The target was the glucose-specific enzyme IIA component from Eubacteriales, a phosphoryl carrier in the bacterial sugar phosphotransferase system. Its site was a patch of beta strands rimmed by loops and short helices, where hydrophobic side chains lay among histidines, asparagines and acidic residues.

Target sequence: MLLAPVGSTPADFSVSINGFVQNISLEVPMGLFTRKKKKFEILAPLTGKAVPVSETPDSVFSGKVLGDGVTILPENGEVVAPVAGKVVNIAHSYHALCIEGDDGAEVLIHLGINTVELKGKGFCCHIKQGDHVQAGQKLMNMDLEFIKEQGYSTASPCIVTNLTDLKNLSLQTGDAKAGETVVVQYEK

The starting design, a 68-residue minibinder: SRRRVLDIAAALAERALRRGADPRKYRRAKEMIRRLRQRPPPLSNDEIVDILVVIFPEVFAGLPEAVR

Predicted starting complex, target first:
Amino acid sequence: MLLAPVGSTPADFSVSINGFVQNISLEVPMGLFTRKKKKFEILAPLTGKAVPVSETPDSVFSGKVLGDGVTILPENGEVVAPVAGKVVNIAHSYHALCIEGDDGAEVLIHLGINTVELKGKGFCCHIKQGDHVQAGQKLMNMDLEFIKEQGYSTASPCIVTNLTDLKNLSLQTGDAKAGETVVVQYEK
Amino acid sequence: SRRRVLDIAAALAERALRRGADPRKYRRAKEMIRRLRQRPPPLSNDEIVDILVVIFPEVFAGLPEAVR
Repeated sequence: MLLAPVGSTPADFSVSINGFVQNISLEVPMGLFTRKKKKFEILAPLTGKAVPVSETPDSVFSGKVLGDGVTILPENGEVVAPVAGKVVNIAHSYHALCIEGDDGAEVLIHLGINTVELKGKGFCCHIKQGDHVQAGQKLMNMDLEFIKEQGYSTASPCIVTNLTDLKNLSLQTGDAKAGETVVVQYEK
Repeated sequence: SRRRVLDIAAALAERALRRGADPRKYRRAKEMIRRLRQRPPPLSNDEIVDILVVIFPEVFAGLPEAVR
């Protein structure tokens, strides 16, 4: 049976360009079968358009100072856990939180840009520091209309902050559904 | 000022290490401070403080008070 090829370039006969394809992924796309390492996934924490964090309208995020990942341009204010893990901290203003994922990624979700200035207005938090959450579990609501009315961007970075612990981080961009769409993959 | 905030953050990171904080978290926090110095962003100081506390609470729990 045809396994769901991760690369989704199924008939990509890169195999055939291998003239002696026999020993290279002749039967598989890159790396999937040459390593025994498991791929781990980070789900979109918000529904909207996922872009690389480099496109965030703020140079700290876009410069990857805090790590790498995606930024969601949200169309819906429901925020869910991108990974199963422990909620290590929640910002006093509820505009940011960090989850220590069970699989090793430490994920910062930052809701909007400069939204600390709202002092918690526009956010409703459903979890507490120290809680263990499942991937897709509701964490928080952000009131997108209110935030925009106050003059703030709702662009929301979702960043892996411990890149040195991980390898082969890859981003998946485009339309994303909270708790369903994979936006980041990595290995340990 | 941003410089003052980051100088205080660096001092708190050194204190956290002396008090037994995980050396790996200290190194990551120190590197993040270094990168923040190199890229002075339009983010407010309050935002930078909150982000540092959220990512490294064991290192920066005292930072909001110290910069006040």

Every structure and outcome here reflects how a structure prediction model saw the interface, and none was measured at the bench. Each mutant was made from, and compared with, the best design so far, called the parent sequence.

The first mutant had threonine in place of Val54, a residue of the binder's third helix that rested on the target's Ala91, Ala96, Leu97 and Cys98. The edit was predicted to improve binding greatly and was carried forward. Thr54 stayed against Ala96 and Leu97, while the binder's Leu43 and Glu47 gained hydrogen bonds to the target. Threonine keeps valine's branched shape but trades a methyl for a hydroxyl, which may have let the helix settle differently.

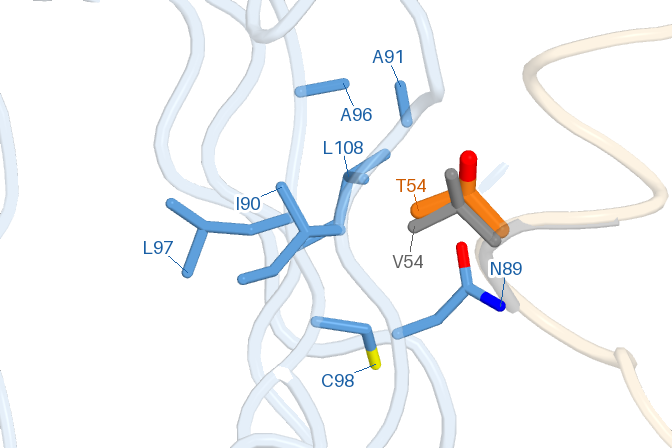
Threonine (orange) in place of Val54 (gray), with target residues in blue, including Asn89, Ala96, Leu97 and Cys98. In every panel, a dashed line is a polar contact in that particular model; some don't hold up in repeat predictions, and the text doesn't count them.

Next came arginine in place of Pro42, a binder loop residue lying against the target's Asp58. Predicted binding was essentially unchanged, and the parent sequence stood. Arg42 formed a hydrogen bond to Asp58 through its backbone, so its charged side chain probably added little.

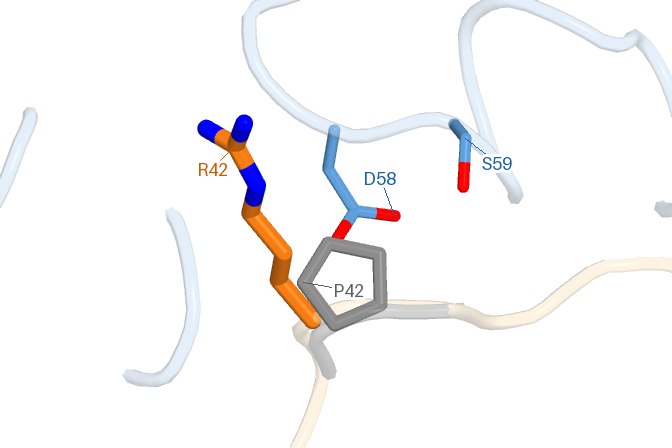
Arginine in place of Pro42, beside the target's Asp58 and Ser59.

Serine was then put in place of Pro57, which sat in the binder's fourth helix and touched the target's Asn89. This was predicted to impair binding severely. The binder could not be placed reliably, leaving no new contacts to interpret. Proline restricts the backbone, and that stiffness may have mattered along with the contact.

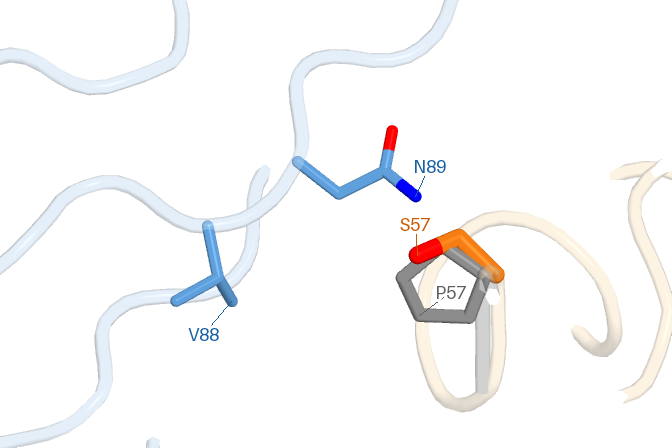
Serine in place of Pro57, near the target's Val88 and Asn89.

Another mutant carried serine in place of Val53, a third-helix residue that only grazed the target's Asn89. The edit was predicted to impair binding. Ser53 grazed the same residue, so the contacts did not explain the loss.

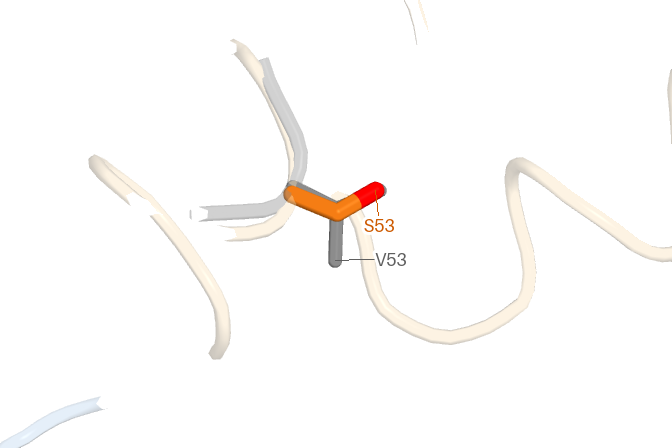
Serine in place of Val53, with no target residue close enough to be drawn.

In the binder's loop, Leu43 leaned on the target's Asp58, Val60 and Phe61 and made a backbone hydrogen bond to Asp58. Serine in its place was predicted to impair binding. Ser43 hydrogen-bonded to Asp58 but gave up the packing, and the binder's Leu36, Pro42 and Ser44 also lost contacts. The leucine probably anchored the loop on a hydrophobic patch that a small polar side chain could not cover.

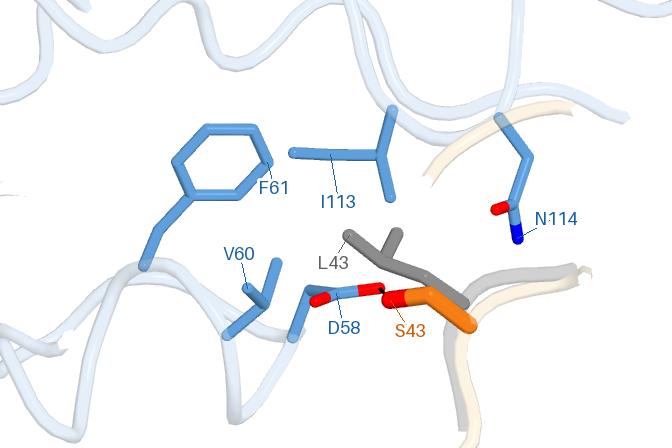
Serine in place of Leu43, with the target's Asp58, Val60, Phe61 and Asn114.

Lysine was tried in place of Thr54, the third-helix residue facing the target's Ala96 and Leu97. It was predicted to impair binding sharply, and no trustworthy arrangement of the complex emerged. A long, charged side chain probably found neither room nor enough water against these strands.

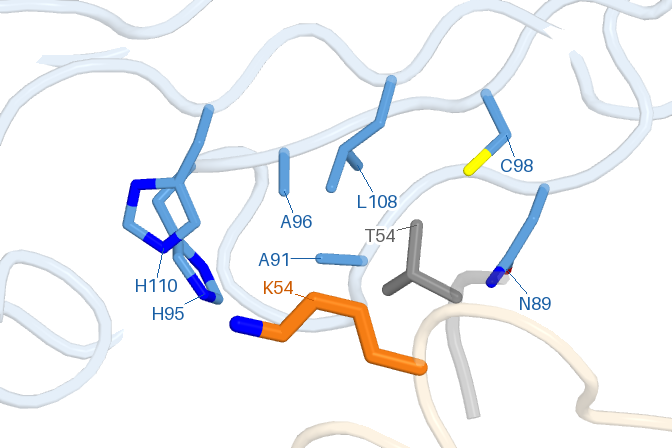
Lysine in place of Thr54, near the target's Ala96, Cys98, Leu108 and His110.

Tyrosine in place of Thr54 brought an aromatic ring to the same spot over the target's Ala96 and Leu97. This mutant was also predicted to impair binding greatly, again without a dependable model of the complex. Lysine and tyrosine differ in chemistry but are both large, which suggested a limit on size.

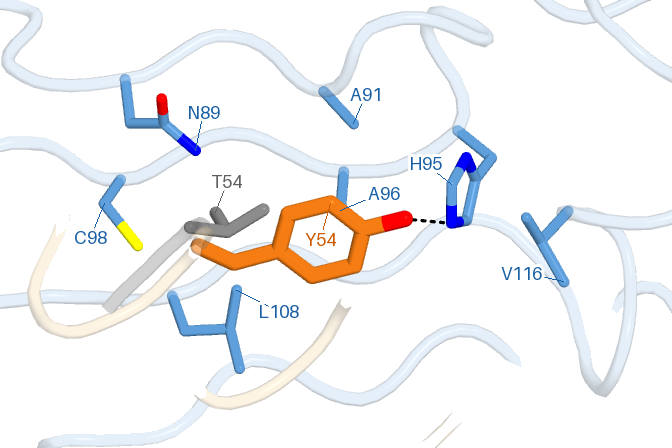
Tyrosine in place of Thr54, near the target's His95, Ala96, Cys98 and Leu108.

A double mutant had tyrosine in place of Arg28 and asparagine in place of Arg39. From the binder's second helix, Arg28 had formed a salt bridge with the target's Glu106, hydrogen-bonded to its Thr161 backbone and touched its Asn162; Arg39, in the loop, had touched the target's Gly63. Together the edits were predicted to impair binding severely, and the binder's placement became uncertain. Losing the salt bridge was a plausible cause, but the two effects could not be separated.

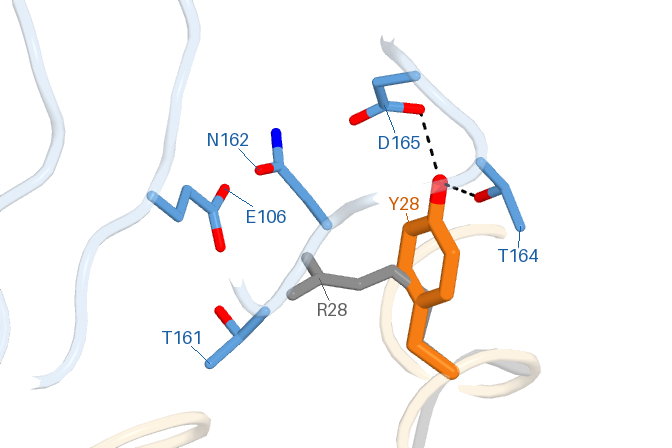
Tyrosine in place of Arg28, with the target's Glu106, Thr161 and Asn162.

Threonine in place of Arg39 altered only the loop residue that lay against the target's Gly63. Predicted binding held level, so the edit was not kept. Thr39 met the target's Ser59, Val60 and Val65, and the binder's Pro40 gained a backbone hydrogen bond to Ser59, but neighboring Pro41 left Val60. The gains and losses may have cancelled.

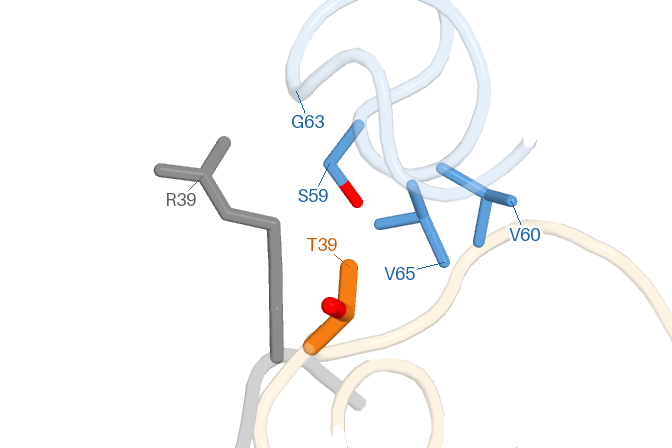
Threonine in place of Arg39, with the target's Ser59, Val60, Gly63 and Val65.

On the binder's second helix, Leu36 bridged the target's Val60 and Val65. Methionine in its place was predicted to impair binding greatly. Met36 reached only Val65, while the binder's Leu43 lost its backbone bond to target Asp58 and its contact with target Phe61, and binder Glu47 lost its bond to target His95. Both side chains are hydrophobic, so leucine's branched shape probably helped to seat the surrounding interface.

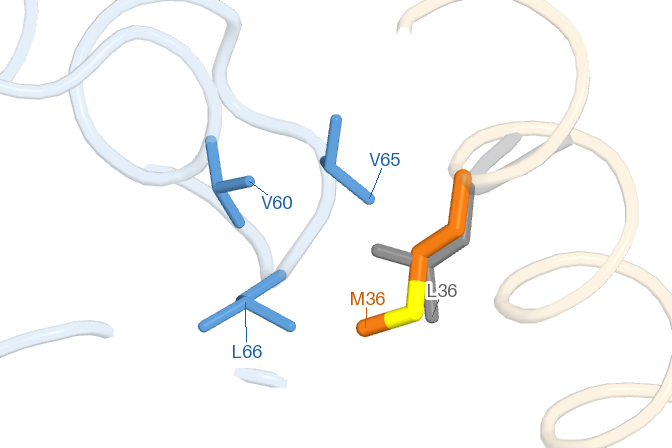
Methionine in place of Leu36, with the target's Val60, Val65 and Leu66.

The next mutant had leucine in place of Glu47, on the third helix. That glutamate had hydrogen-bonded to the target's His95 and His110 and to its backbone at Asn114, Thr115 and Val116. The edit was predicted to impair binding. Leu47 touched only the target's Val60, and contacts along the binder's loop shifted. A hydrocarbon side chain cannot accept hydrogen bonds, so this polar pocket was probably left without a partner.

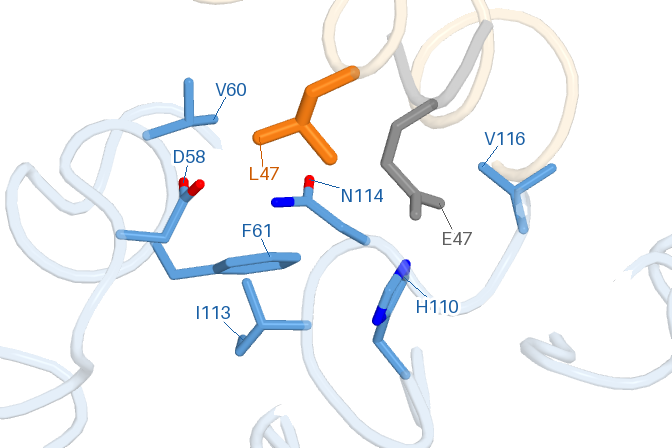
Leucine in place of Glu47, near the target's Val60, His110, Asn114 and Val116.

Serine went in place of Pro41, a loop residue resting on the target's Val60. This was predicted to improve binding by a wide margin, and the mutant became the parent sequence. Ser41 kept the Val60 contact and added a hydrogen bond to the target's Asp58. The binder's Pro40 backbone and Thr54 also bonded to the target's Ser59 and Asn89, respectively, although its residues 42, 43 and 47 each gave up a contact. A hydroxyl suits a nearby carboxylate, and a freer backbone may have helped the loop fit.

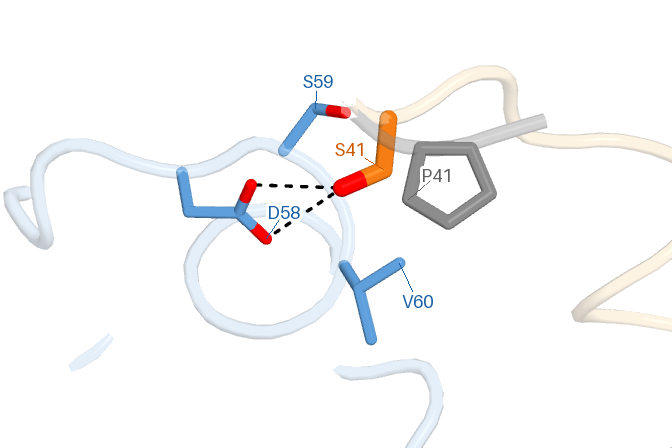
Serine in place of Pro41, with the target's Asp58, Ser59 and Val60.

Glutamine in place of Arg35 removed a charge from the second helix, where the arginine lay across the target's Val65. It made no appreciable difference to predicted binding and was set aside. Gln35 still covered Val65, which was perhaps all this position needed to do. A salt bridge between the binder's Lys25 and the target's Glu100 disappeared at no evident cost.

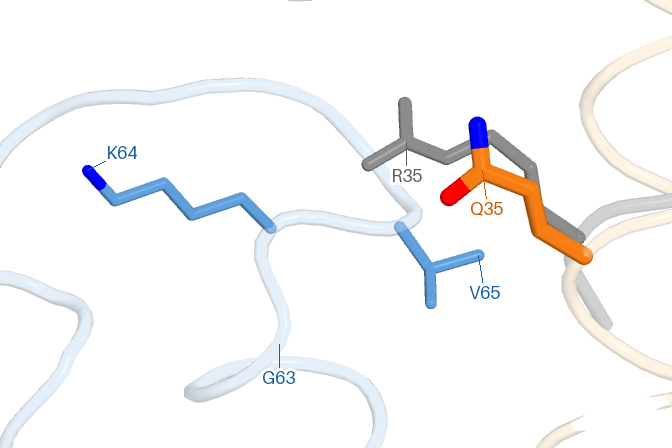
Glutamine in place of Arg35, with the target's Gly63, Lys64 and Val65.

Threonine in place of Arg39 then returned, paired with alanine in place of Asp50. In this parent sequence the loop arginine touched the target's Ser59, Gly63 and Val65, and the third-helix aspartate touched its His95. The pair was predicted to improve binding, and both edits were carried forward. Thr39 settled on the target's Ser59, Val60 and Val65, Ala50 only brushed its His95 and Val116, and the binder's Thr54 lost contact with target Asn89. Alanine favors helices and removed a charge near an acidic surface, which may have helped. Still, threonine had been tried alone only before Ser41 was present, so neither edit could take the credit.

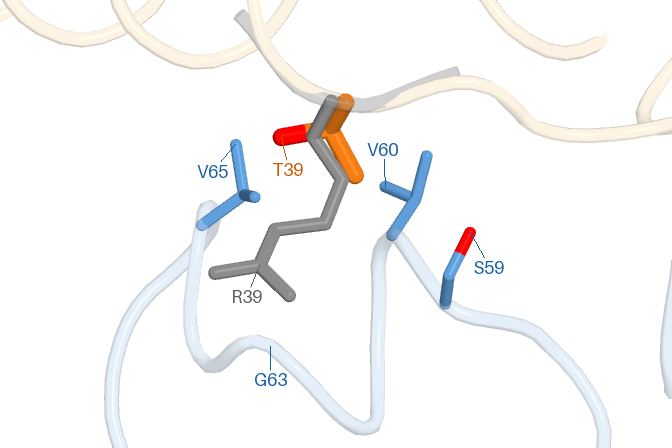
Threonine in place of Arg39 in the double mutant, with the target's Ser59, Val60, Gly63 and Val65.

Asp46, on the binder's third helix, touched the target's Val116 and lay close to the like charge of its Glu117. With glutamate in place of Asp46, predicted binding stayed about the same, and the parent sequence was retained. Glu46 kept the Val116 contact and formed a salt bridge with the target's Lys119. Salt bridges at the edge of an interface compete with water, which may be why this one brought no clear gain.

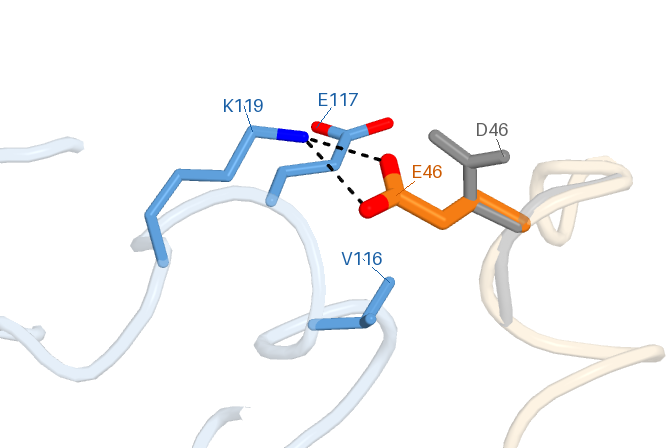
Glutamate in place of Asp46, with the target's Val116, Glu117 and Lys119.

Another double mutant combined leucine in place of Arg28 with histidine in place of Glu47. The arginine had engaged the target's Glu106, Thr161 and Asn162, and the glutamate its His95, His110 and residues 114 to 116. These edits were predicted to impair binding heavily. Leu28 retained only Asn162, and His47 bonded to the target's Asn114 and touched its Val116 but lost both histidines. The binder's Arg24 and Lys25 took up salt bridges with Glu106, apparently without making up the loss. Either disrupted polar cluster, or both, could have been responsible.

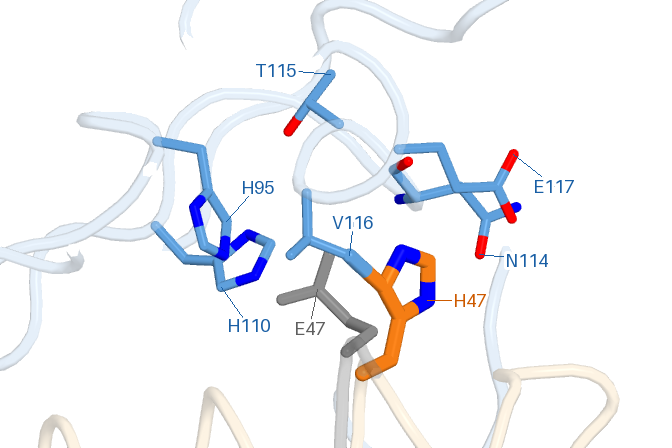
Histidine in place of Glu47, with the target's His95, His110, Asn114 and Val116.

Tyrosine was put in place of Arg35, which by now hydrogen-bonded to the target's backbone at Gly63 and Lys64 as well as covering its Val65. The edit was predicted to be roughly neutral for binding and was not adopted. Tyr35 kept only the Val65 contact, suggesting, as glutamine had, that several side chains could serve here.

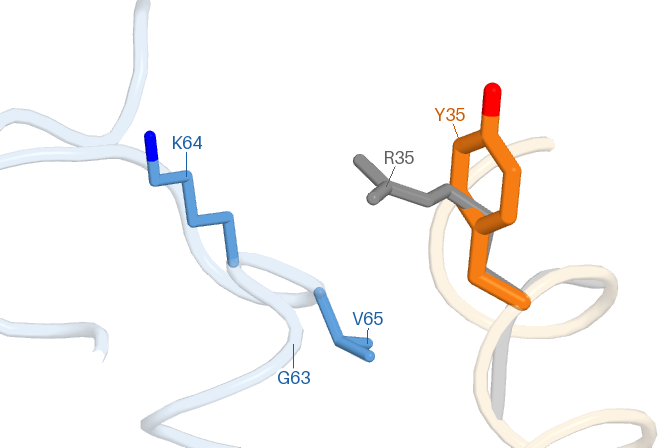
Tyrosine in place of Arg35, with the target's Gly63, Lys64 and Val65.

Aspartate in place of Glu47 shortened the side chain that bonded to the target's His95 and His110 and to its Thr115 and Val116 backbone. Little changed in predicted binding, and the parent sequence stood. Asp47 held both histidines and bonded to the target's Asn114 backbone, while the binder's Leu43 and Ile51 gained contact with target Phe61. Set beside the leucine mutant, this suggested that the carboxylate mattered more than its reach.

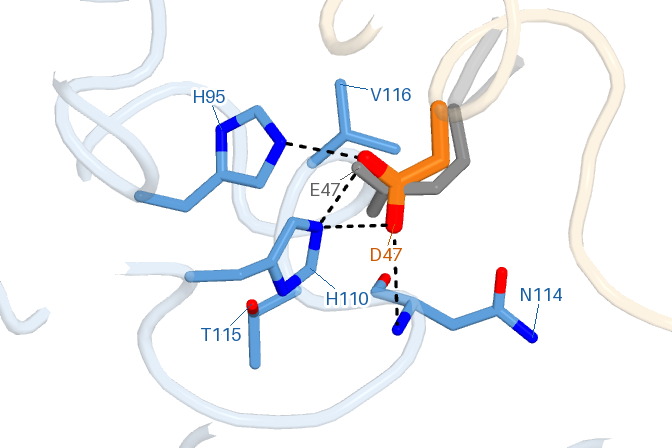
Aspartate in place of Glu47, with the target's His95, His110, Asn114 and Val116.

The best design overall had serine in place of Pro41, threonine in place of both Arg39 and Val54, and alanine in place of Asp50. Together these edits were predicted to improve binding greatly over the start, and the interface was modelled with confidence.

Its sequence: SRRRVLDIAAALAERALRRGADPRKYRRAKEMIRRLRQTPSPLSNDEIVAILVTIFPEVFAGLPEAVR

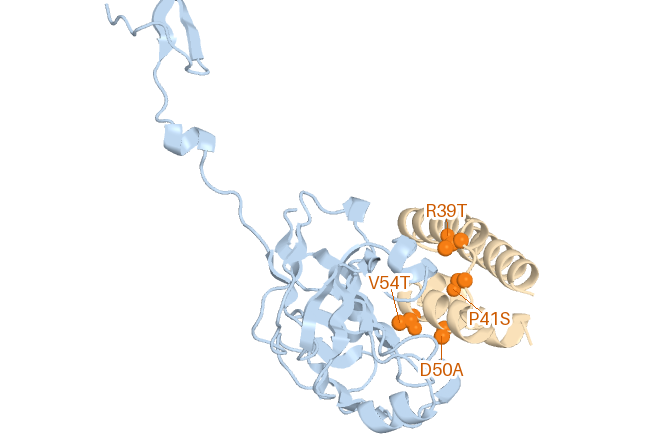
The whole final complex, with the target pale blue, the binder pale orange and the side chains that differ from the start as orange spheres.

The predictions favored a binder that covered the target's hydrophobic patch around Val60 and Val65 with leucines at binder positions 36 and 43, and offered a carboxylate at position 47 to the target's His95 and His110. They favored small hydroxyl side chains at two places: threonine at binder position 54 against the strands, and serine at 41 beside the target's Asp58. Proline at binder position 57 and valine at 53 were each preferred to serine, and Thr39 and Ala50 were favored as a pair. The binder's Arg28, opposite the target's Glu106, appeared worth keeping, although it was never edited alone. Binder positions 35, 42 and 46 tolerated the replacements tried. What the predictions disfavored was a large side chain at 54, a hydrophobic one at 47, a small polar one at 43, and even the modest change of shape from leucine to methionine at 36.